# Editing a minibinder against bacterial shikimate kinase 2

The binder covered a broad surface of shikimate kinase 2, where helices presented hydrophobic patches edged with charged side chains and a loop offered exposed backbone for hydrogen bonding. The 94-residue minibinder met this surface mainly through its fourth helix, supported by its first and third.

Target sequence: MIQPLFLVGPRGCGKTTVGKALADALERRFVDTDQWLQANVQMTVADIVEREGWAGFRAREAAALEAVTAPATVVATGGGIILAEQNRHFMRNNGIVIYLSAPVDVLVNRLEAEPEVGLRPTLTGKSLSEEVAEVLEQRDILYRETANIIVDATYEPGQVISEIRALLDQMALRNLGGAYT

Starting binder: MSFELREEIQAVFRDDDLSDEEFQSALLDAFEALAEEYGIENSERYQRIMEEISQFANDDDGEGSRAYFLDFVFDNREAILEMLRRLLEDAEDQ

All structures and changes in binding were predicted, not measured. Each trial edited the best binder so far, called the parent, and was compared with it.

## Trial 1: Leucine in place of Ser2, valine in place of Ala30, histidine in place of Asp71

Ser2 and Ala30 made no steady contact with the target. Asp71, in helix 4, lay against target Leu83 and Val135 and formed a salt bridge with Arg139. The variant's predicted affinity increased relative to the parent.

His71 kept these neighbours and hydrogen-bonded to target Gln138 and Arg139. A ring able both to pack and to hydrogen-bond plausibly suited this mixed patch, although its contribution was not isolated. All three edits were carried forward.

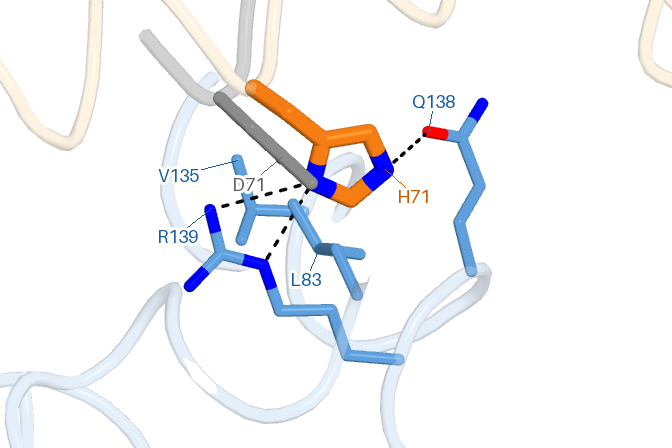
Histidine in place of Asp71 beside target Leu83, Val135, Gln138 and Arg139, with the old side chain gray, the new orange and the target's residues blue. In every panel, a dashed line is a polar contact in that particular model; the description keeps to bonds found in a majority of the models.

## Trial 2: Leucine in place of Met83

Met83, in helix 4, rested on target Ala46 and Val49. With leucine there, the complex was predicted to form about as readily.

Leucine kept both contacts and added target Glu50, suggesting that either hydrophobic side chain could cover this patch. The parent was retained.

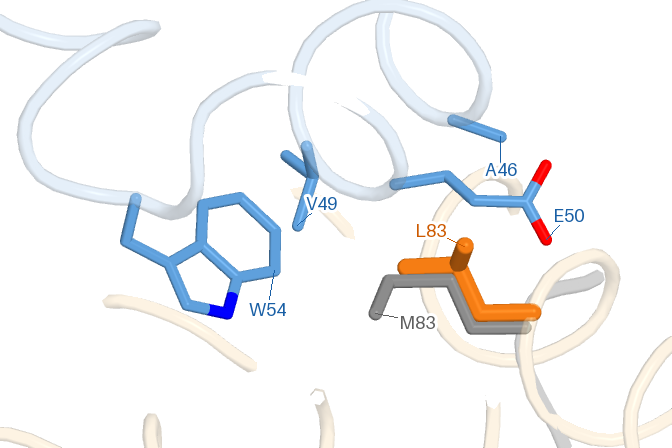
Leucine in place of Met83 near target Ala46, Val49, Glu50 and Trp54.

## Trial 3: Methionine in place of Arg6 and Arg45, aspartate in place of Glu82

Arg6 touched target Leu123, Arg45 formed a salt bridge with target Glu50, and Glu82 lay against target Ala46. This form was predicted to perform far worse than the parent and was dropped.

It could not be placed reliably on the target. Methionine cannot supply a salt bridge, which offered one possible explanation, but no edit could be singled out.

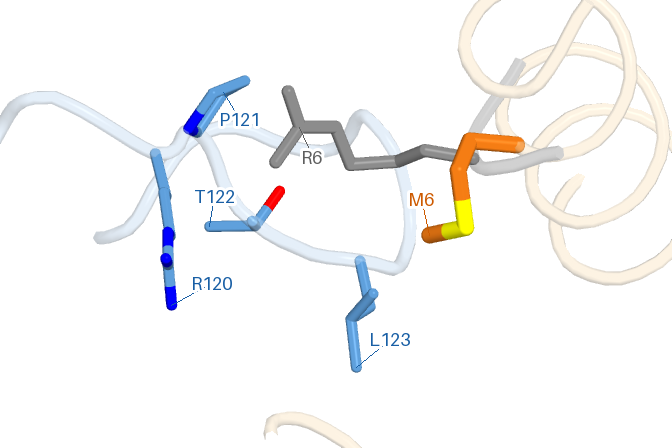
Methionine in place of Arg6, laid onto the parent's pose, near target Arg120, Pro121, Thr122 and Leu123.

## Trial 4: Leucine in place of Arg14

Arg14, in helix 1, touched Gly125 in the target's loop. The variant was predicted to bind about as strongly as the parent.

Leucine made the same contact, so the positive charge appeared dispensable. The edit was not kept.

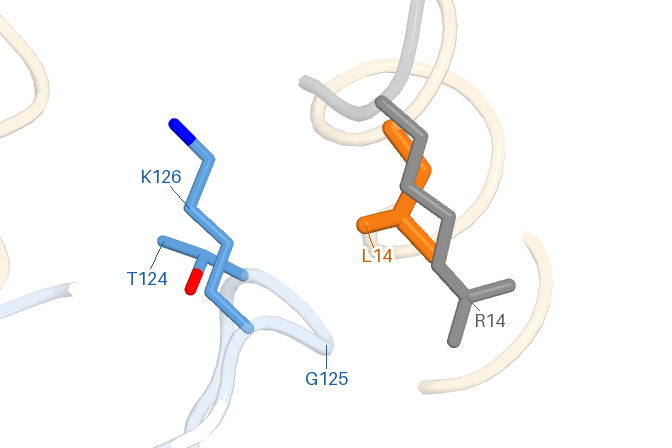
Leucine in place of Arg14 beside target Thr124, Gly125 and Lys126.

## Trial 5: Glutamate in place of Arg48, lysine in place of Glu78

Arg48, in helix 3, hydrogen-bonded to the backbone of target Val49 and Arg51 and touched Gly53. Binder Glu78 paired with target Arg11. Predicted affinity decreased sharply relative to the parent, which was retained.

No dependable arrangement of the complex emerged. Either charge reversal could have hurt: glutamate cannot donate hydrogen bonds to backbone carbonyls, and lysine would face a positive arginine.

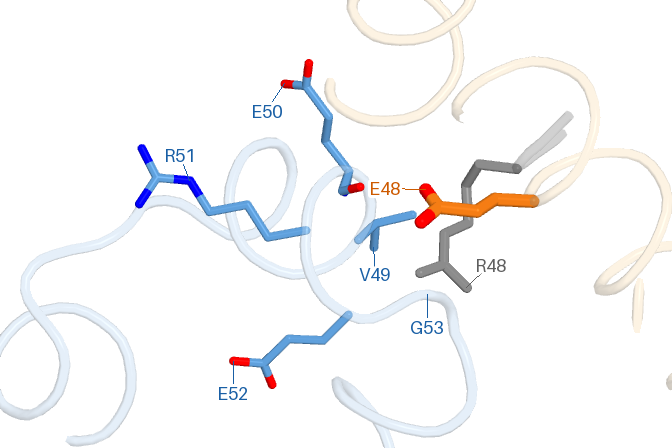
Glutamate in place of Arg48 beside the target stretch from Val49 to Gly53.

## Trial 6: Tyrosine in place of Phe13

Phe13, in helix 1, rested on target Thr124. With tyrosine there, the complex was predicted to form more readily.

Tyr13 touched target Thr124 and Lys126 and hydrogen-bonded to Glu134. The added hydroxyl probably helped by reaching a polar partner while the ring preserved the packing. This variant became the parent.

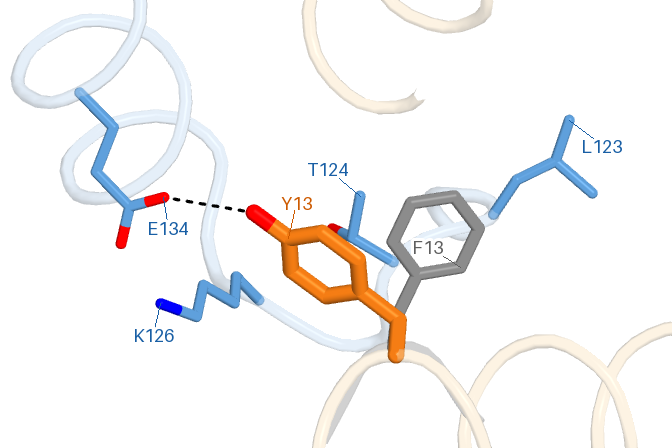
Tyrosine in place of Phe13 near target Leu123, Thr124, Lys126 and Glu134.

## Trial 7: Phenylalanine in place of Tyr13, leucine in place of Arg14, asparagine in place of Ile80

Tyr13 engaged target Thr124, Lys126 and Glu134, and Arg14 touched target Gly125. Ile80, in helix 4, lay against target Trp54 and Leu123. This form performed far worse than the parent in the prediction and was dropped.

Phe13 lacked the bond to target Glu134, Leu14 added target Lys126, and Asn80 lost target Leu123. Binder Tyr68 also lost its hydrogen bond to target Arg58. Since Leu14 alone had been neutral, the likely causes were the missing hydroxyl and a polar amide at a hydrophobic site.

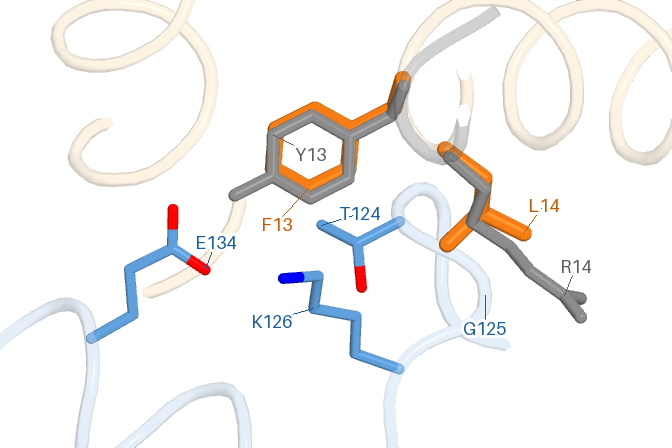
Phenylalanine in place of Tyr13 and leucine in place of Arg14 near target Thr124, Gly125, Lys126 and Glu134.

## Trial 8: Leucine in place of Tyr13, valine in place of Phe69, phenylalanine in place of Arg77

Tyr13 linked the target's loop and Glu134, Phe69 grazed target Leu123 and Thr124, and Arg77 lay against target Arg120, hydrogen-bonding to its backbone. The variant was expected to bind about as strongly as the parent.

Leu13 kept only target Thr124, Val69 reached target Trp54, and Phe77 met target Leu119, Arg120 and Leu123. New hydrophobic packing may have offset lost hydrogen bonds. The parent stayed.

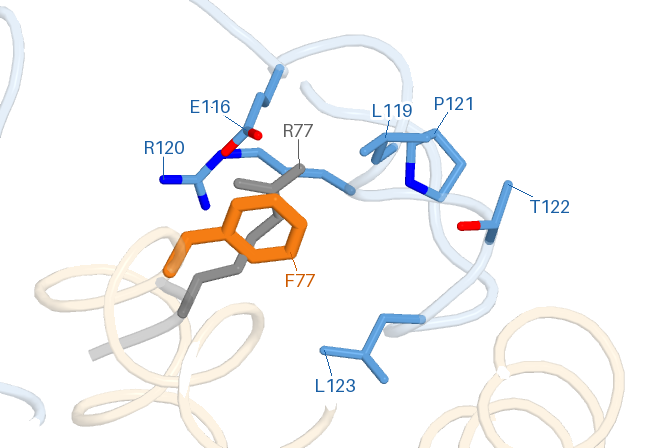
Phenylalanine in place of Arg77 near target Leu119, Arg120 and Leu123.

## Trial 9: Leucine in place of Phe69 and Arg86, arginine in place of His71

Phe69 only brushed the target's loop, His71 hydrogen-bonded to target Gln138 and Arg139, and Arg86 formed salt bridges with target Asp47 and Glu50. Computed affinity fell far below that of the parent, which was kept.

The variant's placement was uncertain. Repulsion between Arg71 and target Arg139, or removal of the Arg86 salt bridges, might have been responsible.

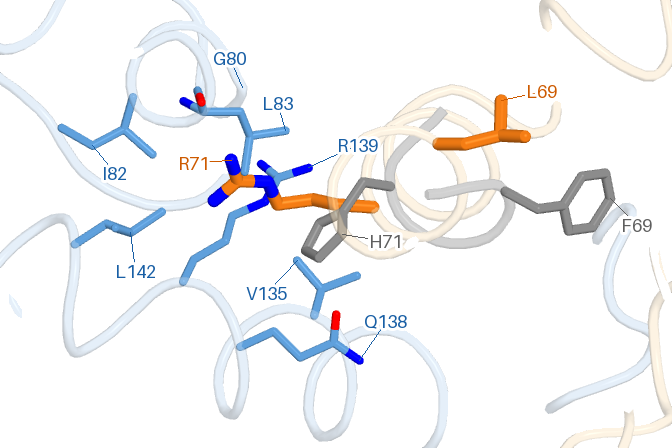
Arginine in place of His71 and leucine in place of Phe69, laid onto the parent's pose, with target Leu83, Val135, Gln138 and Arg139.

## Trial 10: Asparagine in place of Glu52

Binder Glu52, in helix 3, touched target Trp54 and formed a salt bridge with Arg58. With asparagine there, the complex was predicted to form less readily.

Asn52 touched only target Gly53, and binder Tyr68 lost its hydrogen bond to target Arg58. The shorter, neutral side chain probably left that arginine less well partnered. The edit was discarded.

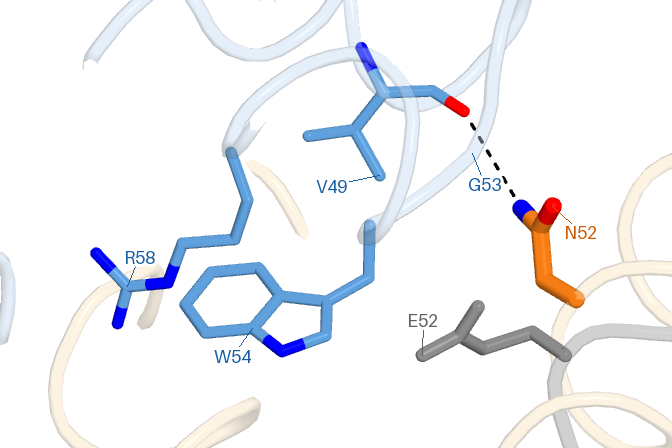
Asparagine in place of Glu52 near target Val49, Gly53, Trp54 and Arg58.

## Trial 11: Proline in place of Arg6 and Ala67, methionine in place of Leu70

Arg6 lay against target Pro121 and Leu123, Ala67 grazed target Gln138, and Leu70 rested on target Glu134 and Val135. This form was predicted to perform far worse than the parent and was dropped.

No reliable binding geometry was found. Proline lacks the backbone hydrogen that a helix needs, so helices 1 and 4 may have been disturbed. Methionine's own effect remained unknown.

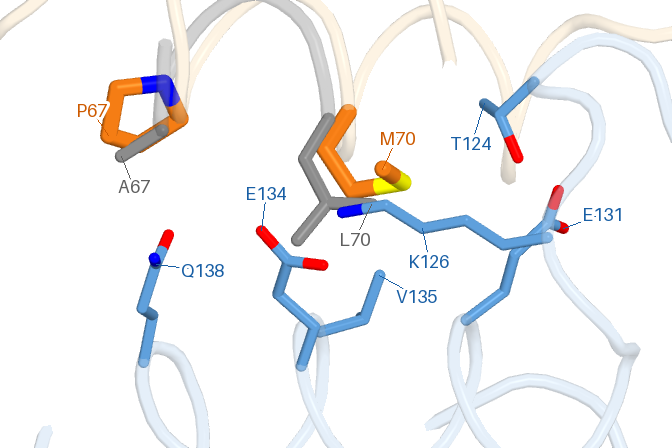
Methionine in place of Leu70 and proline in place of Ala67 near target Glu134, Val135 and Gln138.

## Trial 12: Proline in place of Glu52, lysine in place of Arg77, serine in place of Ala79

Glu52 engaged target Trp54 and Arg58, Arg77 bonded to the backbone of target Arg120, and Ala79 touched target Val45. The variant was predicted to bind far less strongly than the parent and was set aside.

Pro52 kept target Trp54 but lost the salt bridge, Lys77 bonded to the backbone of target Pro121, and Ser79 still touched target Val45. Binder Tyr68 again lost its bond to target Arg58. Weaker engagement of that arginine and strain in helix 3 were plausible causes, though neither was isolated.

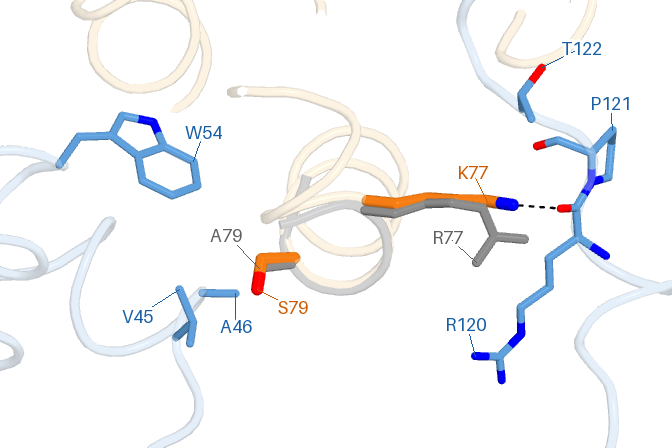
Lysine in place of Arg77 and serine in place of Ala79 near target Val45, Ala46, Arg120 and Pro121.

## Trial 13: Asparagine in place of Glu52, threonine in place of Leu70

Glu52 met target Trp54 and Arg58, while Leu70, in helix 4, covered target Glu134 and Val135. Predicted affinity decreased greatly relative to the parent, and neither edit was kept.

Asn52 touched target Trp54 without a salt bridge, Thr70 scarcely reached its neighbours, and Tyr68 lost its hydrogen bond. Asn52 alone had cost less, suggesting that leucine's hydrophobic bulk mattered too.

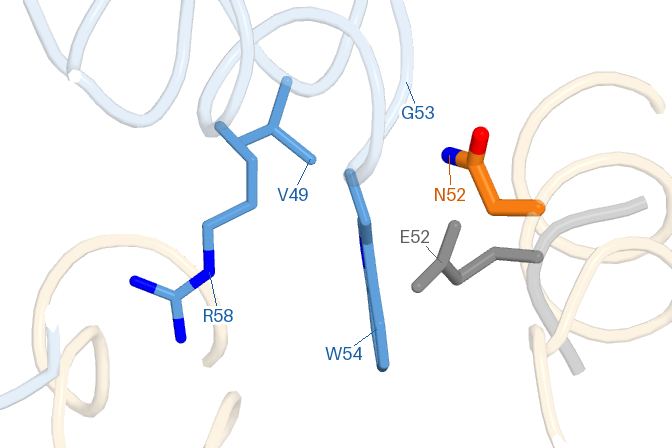
Asparagine in place of Glu52 with target Val49, Gly53, Trp54 and Arg58.

## Trial 14: Phenylalanine in place of Tyr13, leucine in place of Phe72

Tyr13 touched the target's loop and bonded to its Glu134, while Phe72, in helix 4, lay against target Trp54. With both edits, the complex was predicted to form more readily, and both were carried forward.

Phe13 kept target Thr124 and Lys126 without the hydrogen bond, and Leu72 still met target Trp54. Only Leu72 distinguished this variant from the design produced in trial 1, so it was the likely source of the gain. Leucine may have fitted the tryptophan better, but the contacts did not explain why.

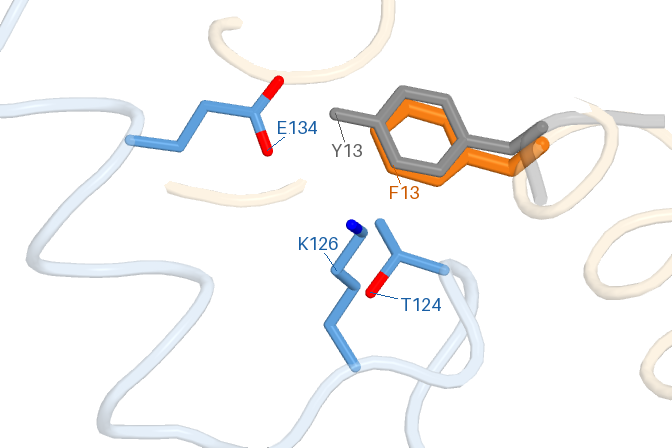
Phenylalanine in place of Tyr13 near target Thr124, Lys126 and Glu134.

## Trial 15: Tyrosine in place of Phe13, histidine in place of Tyr68, proline in place of Leu81

Phe13 touched target Thr124 and Lys126, Tyr68 lay against and hydrogen-bonded to target Arg58, and Leu81 met target Leu123. This form's predicted performance was far worse than the parent's, and it was dropped.

Its position on the target was unresolved. Tyr13 had helped earlier, so suspicion fell on proline distorting helix 4 or histidine falling short of target Arg58.

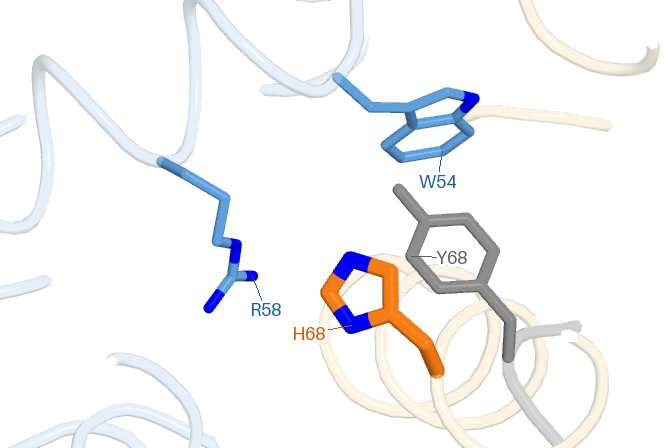
Histidine in place of Tyr68 beside target Trp54 and Arg58.

## The resulting design

The best design came from trial 14 and was predicted to bind far better than the start. It carried leucine in place of Ser2 and Phe72, valine in place of Ala30, and histidine in place of Asp71.

Final binder: MLFELREEIQAVFRDDDLSDEEFQSALLDVFEALAEEYGIENSERYQRIMEEISQFANDDDGEGSRAYFLHLVFDNREAILEMLRRLLEDAEDQ

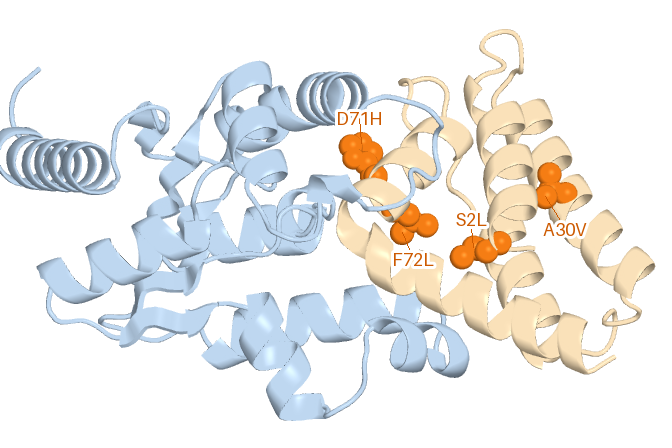
The final complex, with the target pale blue, the binder pale orange and side chains differing from the start as orange spheres.

## What the target wanted from a binder

The predictions favored an interface carried by helix 4, with histidine at position 71 beside target Gln138 and Arg139, leucine at 72 against target Trp54, and hydrophobic side chains at 70 and probably 80. They also favored binder Glu52 and Tyr68 near target Arg58: every poorer variant that could be placed had lost the Tyr68 hydrogen bond. Tyrosine outperformed phenylalanine at position 13 when tested alone, but was never tested as the sole addition to the final design. Positions 14 and 83 tolerated leucine.

Less certainly, because the edits came in groups, the predictions favored keeping binder Arg45, Arg48 and Arg86 facing the target's acidic groups and backbone around Glu50. On the same evidence, they argued against prolines within helices, a polar side chain at 80, and positive charges at 71 or 78 opposite the target's arginines.